Engineer: How does a small protein hold a surface that mixes greasy side chains, small hydroxyl groups and exposed backbone? The target is a Trp operon repressor homolog, and the binder is a 79-residue minibinder.

Target: MEKDDWQQTVNFIQQAFNHNYQFDVLKLLLTPDERNALITRVKIVHALLDGSINQRQLKEHLGIGIATVTRGSNSLKEVSADFRTWLEQTLIDKNHVDEHNQ

Starting binder: SIVYELIEKLEDVDVGDDEEIEALADEYGKELSDDDFDELIQWAEDNIDDFEEHFPGNELGNAAIEDFEAIRDRLKKLQ

In silico complex, binder last:
Amino acid sequence: MEKDDWQQTVNFIQQAFNHNYQFDVLKLLLTPDERNALITRVKIVHALLDGSINQRQLKEHLGIGIATVTRGSNSLKEVSADFRTWLEQTLIDKNHVDEHNQ
Amino acid sequence: SIVYELIEKLEDVDVGDDEEIEALADEYGKELSDDDFDELIQWAEDNIDDFEEHFPGNELGNAAIEDFEAIRDRLKKLQ
């Protein structure tokens, strides 16, 4: 039941993205605080994959708690090797050089 | 439990805020048993080990390690 409901939710989100309603559906499904949490999680994952990102810049803009870092770390450790490779290629793409070296 | 309550509060501390870490440890330390201290110190050490293993040399990972080291060190001092 719960697993089937999760899949149905993901399918709905995918349909919305496929019809170019990506911002609309995310605003429909997530509160402003939840959307901010997504933004923060992506930045944490980026910083954990790319060791050069300045800690002060993250703290200054987002107010990063210890739990936020540990939750991002735990999630990242559990991803598949293929998905981790995709994440690294997608998030560590700076100055277009990394994009063209795929 | 008081251990889980302290963990929850420590996890909300902004990265690098050693003064808030020390204040929370001092406040809760008055009510912690020796077993509670041992559990909290182990929790901090487990997190340090985890970041060192999976994110060596990473600046954000190092900042997290520094925070857990501050937690561990303060609790050891209070114990």

Analyst: It has to cover nonpolar patches without stranding polar groups. All structures and outcomes here are computed rather than measured, so real binding may differ. Each design is compared with the parent sequence, meaning the best one so far.

Engineer: The binder's loop residue N58 hydrogen-bonds to the backbone of target A47 and L48 and rests against L48. Is N58→H a stronger binder?

Analyst: No, it is predicted to be far weaker, with no reliable placement on the target. A rigid imidazole probably cannot reproduce the small amide's backbone bonds.

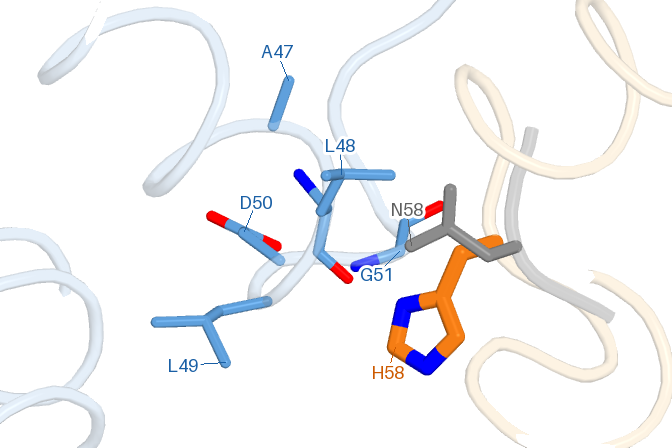
N58→H near target A47, L48 and G51, with the old side chain gray, the new one orange and target residues blue. Here and below, any dashes link polar atoms that lie close in one sampled model; the text follows the consensus of the predictions, so the two can differ.

Engineer: Binder F51, in helix 3, lies against target V69, T70 and S73. What does F51→K do to binding?

Analyst: Decline, as modelled. Lysine keeps only S73, and binder V15 and L60 lose contact with target I66 and A47, though L60 gains Q55. A thin, charged chain seems a poor replacement for a broad ring.

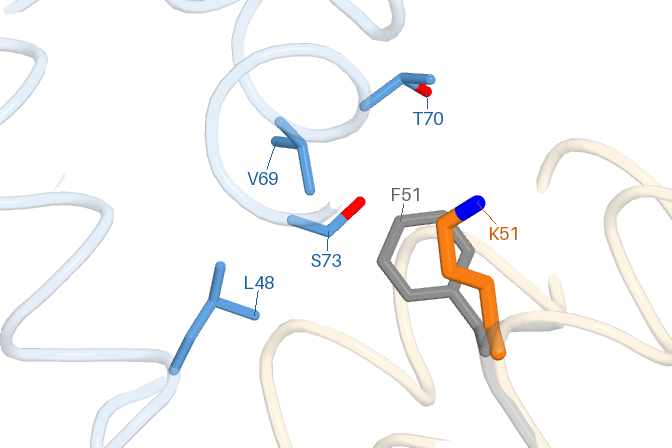
F51→K with target L48, V69, T70 and S73.

Engineer: Binder L60, in helix 4, nestles among target I44, A47, L48, L58 and V69. Could L60→K boost binding?

Analyst: No, predicted binding falls sharply, and no convincing complex forms. Burying a charge in that hydrocarbon pocket is probably too costly.

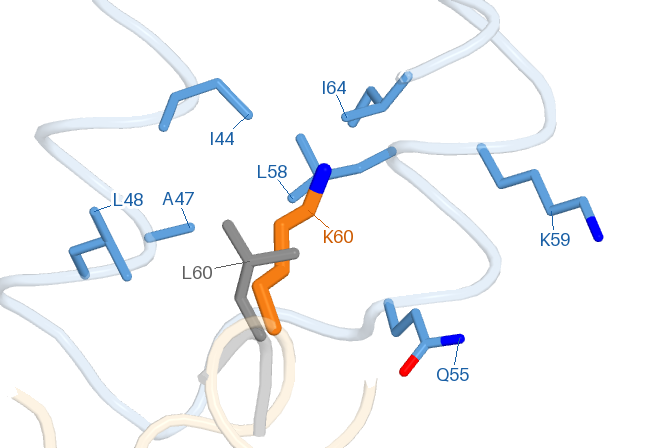
L60→K laid onto the earlier pose, with target I44, A47, L48 and L58.

Engineer: Binder F68, also in helix 4, covers target I66 and T70. Does F68→L bind more strongly?

Analyst: No, it is predicted to be weaker, and its position on the target is uncertain. Leucine is still greasy, so the ring's size or shape may matter.

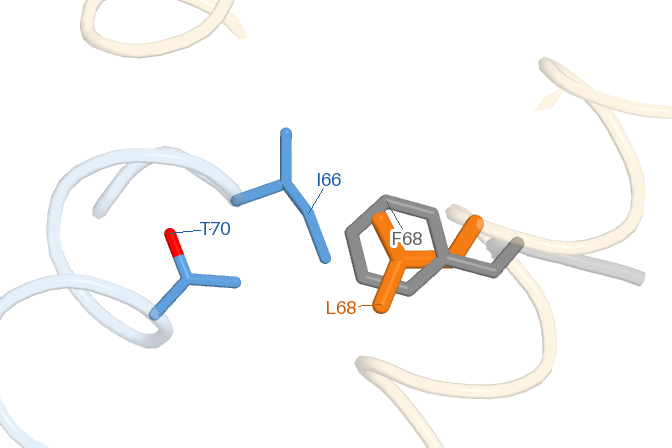
F68→L with target I66 and T70.

Engineer: Binder E59, at the start of helix 4, only grazes target G51, I53 and N54. Your verdict on E59→R?

Analyst: Improvement, by prediction. R59 lies along target G51, S52 and N54, bonds backbone to backbone with G51, and hydrogen-bonds to the S52 backbone. Target Q55 trades binder A63 for L60. The longer chain seems to suit this loop, and R59 joins the parent sequence.

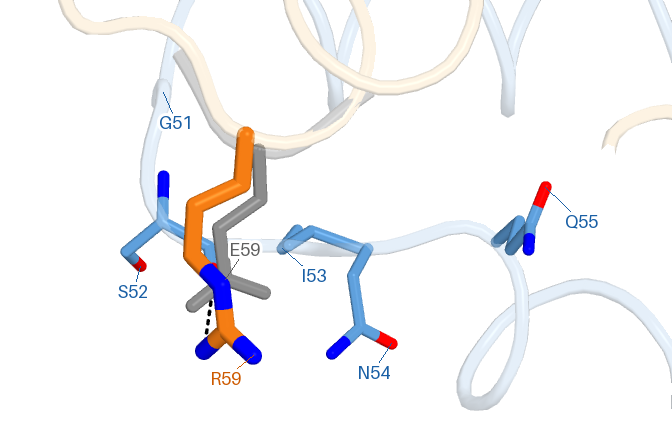
E59→R with target G51, S52, I53 and N54.

Engineer: Binder G16 sits in a loop with no lasting target contact. Could G16→R strengthen binding?

Analyst: No, a large loss is expected, with no dependable binding geometry. Lost contacts cannot explain it. Glycine may permit a turn that positions neighboring V15, or arginine may crowd the target.

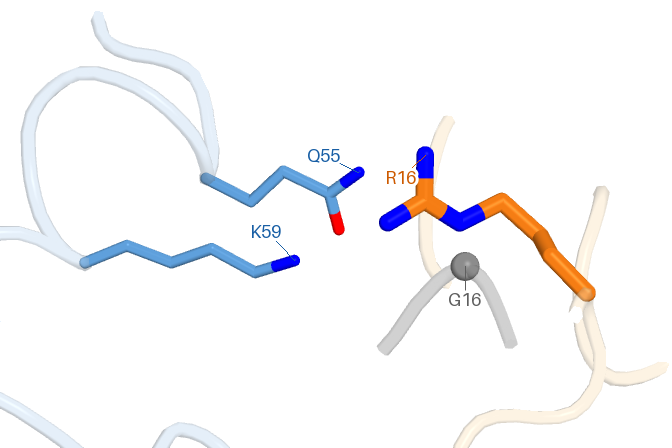
G16→R laid onto the earlier pose, with target Q55 and K59.

Engineer: Back to binder R59, on the target's G51 to N54 loop. Is R59→K stronger?

Analyst: No, it is predicted to be equivalent. Lysine keeps the G51 backbone bond and touches S52 and N54, but drops the hydrogen bond to S52. That bond looks dispensable, and either long, positive chain serves. R59 stays.

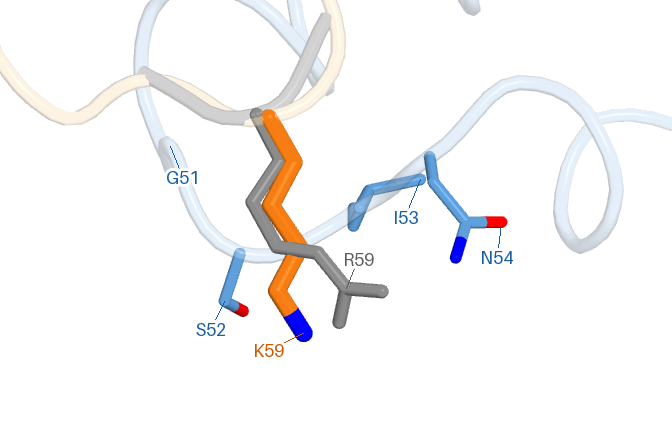
R59→K with target G51, S52, I53 and N54.

Engineer: Binder E39, in helix 3, has no regular partner on the target. A verdict on E39→R?

Analyst: Unchanged, computationally. Arginine finds no partner either, so this charge reversal is probably too remote to matter. E39 stays.

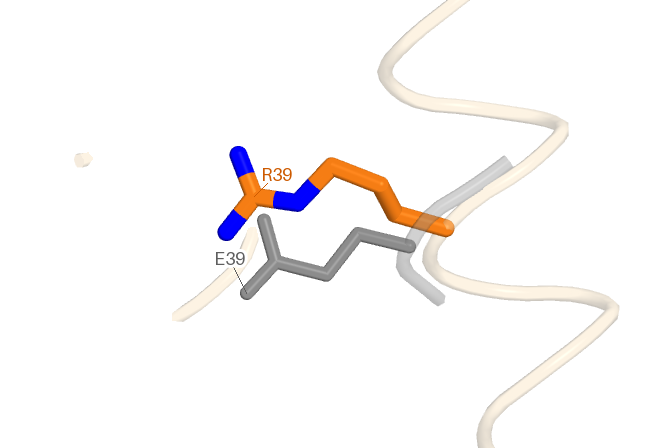
E39→R, with no target residue close enough to draw.

Engineer: The binder's loop residue V15 touches target Q55, I64 and I66 and pairs its backbone with I64. Might V15→I help?

Analyst: No, binding is expected to stay level. Isoleucine keeps the backbone bond and Q55, while exchanging packing against I64 and I66 for V69. It looks like an even trade, and V15 remains.

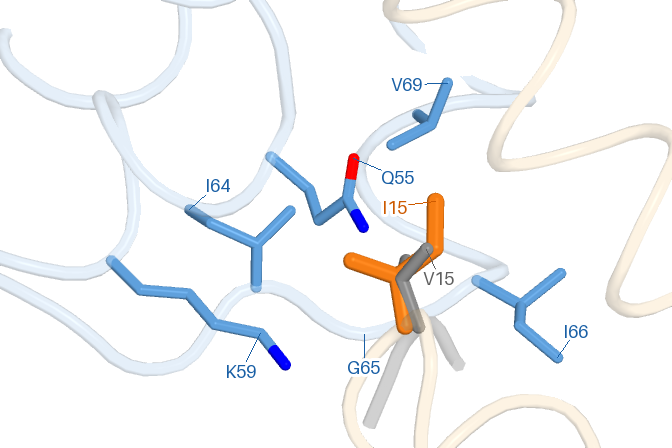
V15→I with target Q55, I64, I66 and V69.

Engineer: Binder D50 forms a salt bridge with target K77, while N58 bonds to the target's L48 backbone and touches L48 and G51. Is D50→S + N58→H stronger?

Analyst: No, far weaker in the prediction, with no trustworthy arrangement of the complex. N58→H alone was already very damaging, so this says little about the salt bridge's worth.

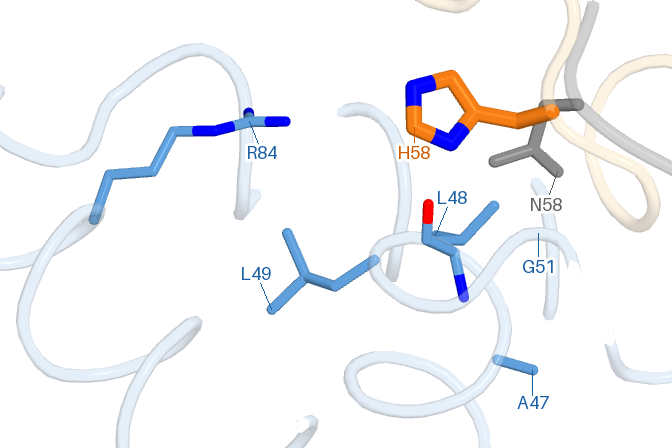
N58→H with target A47, L48, G51 and R84.

Engineer: The binder's loop residue F55 contacts target L48, S73 and L76, and D67 in helix 4 touches target I66. How would you sum up F55→Y + D67→S?

Analyst: A predicted improvement. Y55 keeps L48 and S73, gives up L76 and adds a hydrogen bond to S73, while S67 still touches I66. Binder N58 and R59 gain bonds to the target backbone, though V15 loses some packing. The new bond to S73 may help, as may removing a charge beside greasy I66, but the two cannot be separated. Both enter the parent sequence.

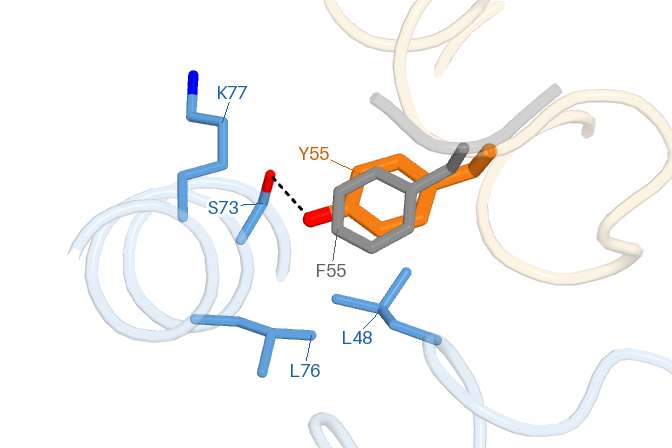
F55→Y with target L48, S73, L76 and K77.

Engineer: In binder helix 4, A64 just brushes target V69, and I71 just brushes target I66. Could A64→S + I71→L improve binding?

Analyst: No, the pair is predicted to reduce binding greatly. S64 still hardly reaches V69, and L71 has no steady contact. Farther away, binder E11 loses its backbone bonds to target I66 and A67 and picks up a salt bridge with target R71. The binder's own packing may have shifted, but neither substitution can be singled out.

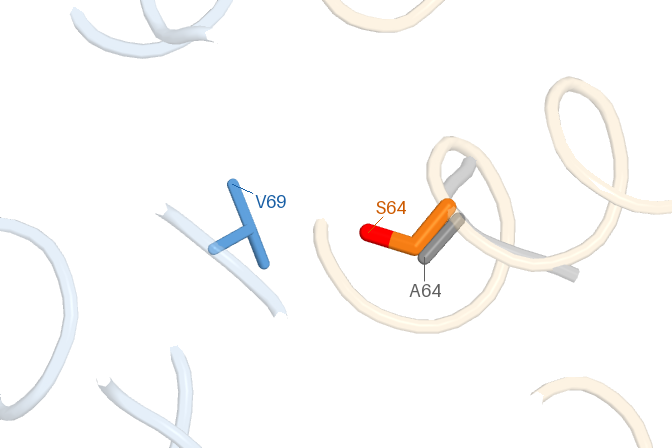
A64→S with target V69.

Engineer: Binder Y55 rests on target L48 and S73 and bonds to S73. R59 now bonds to the target's I53 backbone and touches L58. Is Y55→Q + R59→L stronger?

Analyst: No, weaker as computed. Q55 keeps L48 and the S73 hydrogen bond but no longer packs against S73. L59 touches S52 and pairs with the G51 backbone, and binder F68 loses target T70. Losing the ring, the long positive chain or both could be responsible.

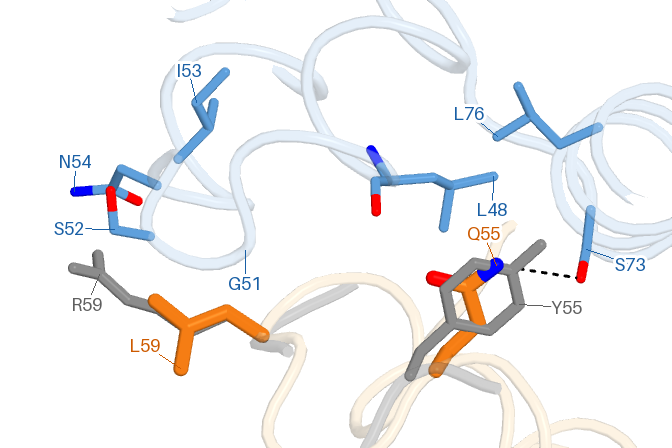
Y55→Q + R59→L with target L48, G51, S52, N54 and S73.

Engineer: Binder A64 is barely within reach of target V69. A64→M?

Analyst: Improvement, in the model. Methionine reaches both I66 and V69, probably filling space that alanine leaves empty. Nearby contacts rearrange: binder V15 regains target I64, for example, while F51 loses T70. M64 is carried forward.

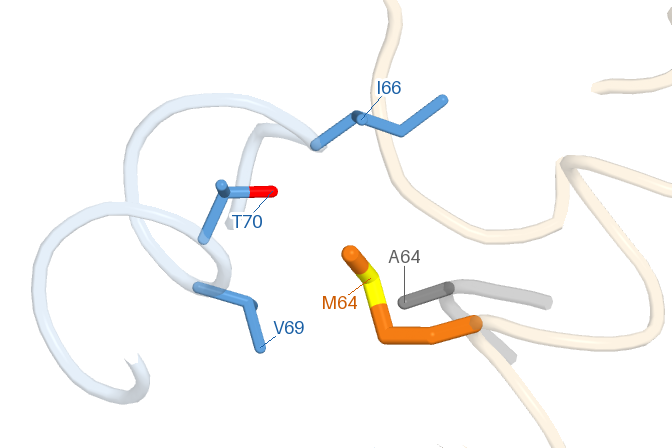
A64→M with target I66, V69 and T70.

Engineer: Binder L10, in helix 1, skims target I66, and F68 sits against it. Could L10→F + F68→T tighten binding?

Analyst: No, the modelled binding weakens. F10 still only skims I66, T68 has no stable contact, and binder S67 loses I66 too. Given the F68→L result, I suspect the missing ring, though L10→F may contribute.

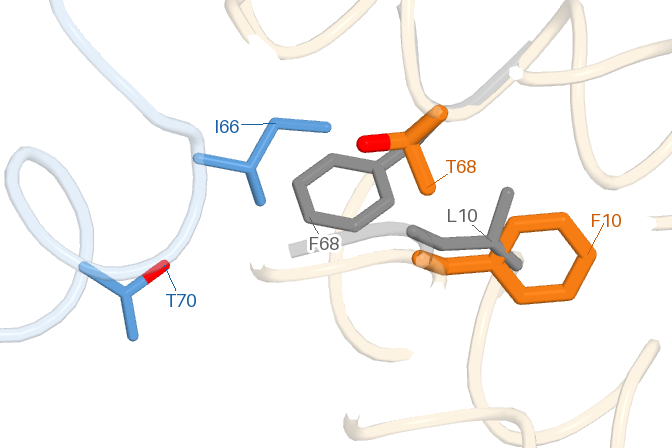
L10→F + F68→T with target I66 and T70.

Engineer: Binder L60 now sits among target A47, L48, L58 and V69. Is L60→H stronger?

Analyst: No, it is predicted to be far weaker. Histidine keeps A47 and L58, touches I53 and hydrogen-bonds to target H61, but abandons L48 and V69. As with lysine, a polar group appears unable to replace leucine in this pocket, even with a new bond.

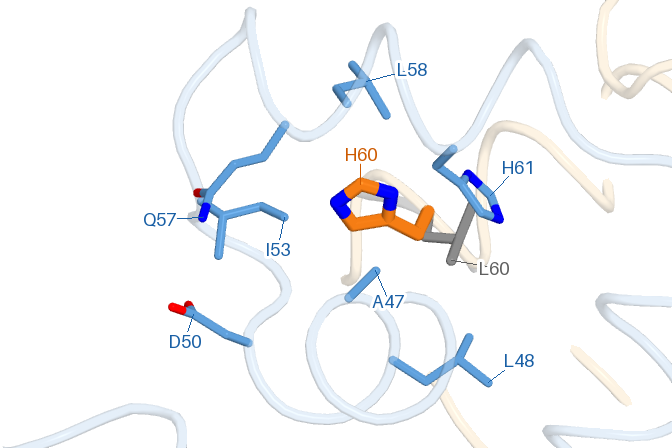
L60→H with target A47, L48, I53, L58 and H61.

Engineer: The binder's loop residue G57 hardly meets target G51. A verdict on G57→Y?

Analyst: Neutral, by prediction. Tyrosine hardly meets G51 either, so the ring probably points toward solvent. The parent sequence keeps G57.

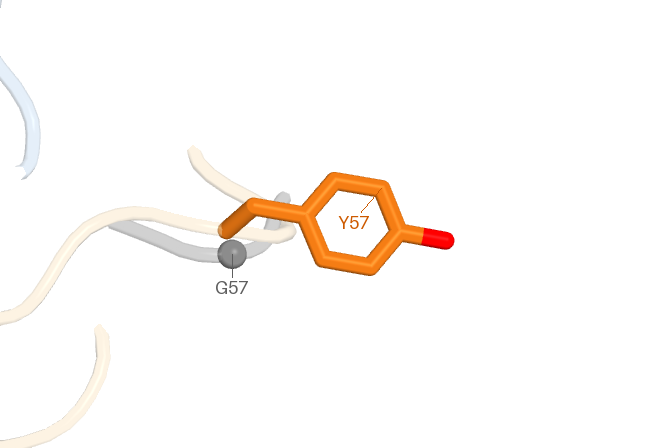
G57→Y, with no target residue close enough to draw.

Engineer: Binder Y55 still lies on target L48 and S73, with its hydrogen bond to S73. Could Y55→R boost binding?

Analyst: No, it is expected to reduce binding. Arginine keeps L48 and bonds to both the side chain and backbone of S73, but loses the packing there and brings positive charge near target R84. Repulsion and the absent ring may outweigh the extra bond.

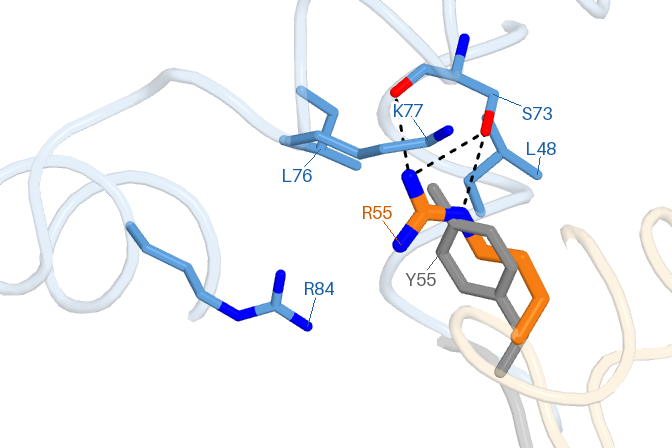
Y55→R with target L48, S73, K77 and R84.

Engineer: Binder M64 leans on target I66 and V69. Is M64→Q stronger?

Analyst: No, the two are predicted to be equivalent. Glutamine keeps both contacts and adds hydrogen bonds to target T70 and the I66 backbone. Those may only repay the cost of taking an amide out of water, so reach seems to matter more than polarity. M64 stays.

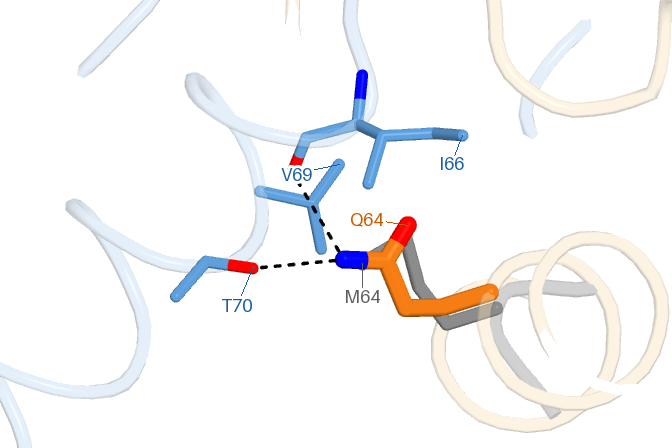
M64→Q with target I66, V69 and T70.

Engineer: Which design is best overall?

Analyst: The one carrying F55→Y + E59→R + A64→M + D67→S. It is predicted to bind far better than the start, with a confidently modelled interface.

Final binder: SIVYELIEKLEDVDVGDDEEIEALADEYGKELSDDDFDELIQWAEDNIDDFEEHYPGNRLGNAMIESFEAIRDRLKKLQ

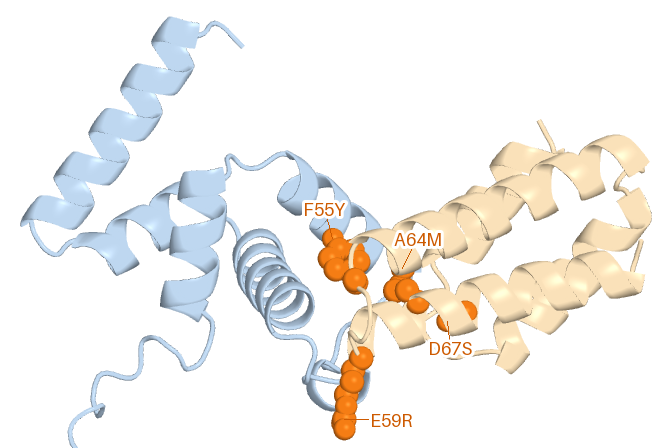
The final complex, with the target pale blue, the binder pale orange and side chains that differ from the start as orange spheres.

Engineer: So what does this target want from a binder?

Analyst: The predictions favor a nonpolar center: leucine at binder position 60 among target A47, L48, L58 and V69, flanked by aromatic rings at 51, 55 and 68. Position 64 does best with a chain long enough to reach target I66 and V69, whether methionine or glutamine. Tyrosine at 55 and serine at 67 are favored as a pair.

Around that center, they favor asparagine at binder 58 for the target's A47 and L48 backbone, and arginine or lysine at 59 along its G51 to N54 loop. Binder E11, V13 and V15 pair with the backbone of target I64, I66 and A67, and glycine at 16 looks worth keeping. Binder D50 retains its salt bridge to target K77, though its value is never isolated.

The predictions argue against polar groups at binder 60, histidine at 58, positive chains at 51 or 55, smaller residues at 68, and the A64→S + I71→L pair. Extra hydrogen bonds are not expected to rescue a design that gives up good packing.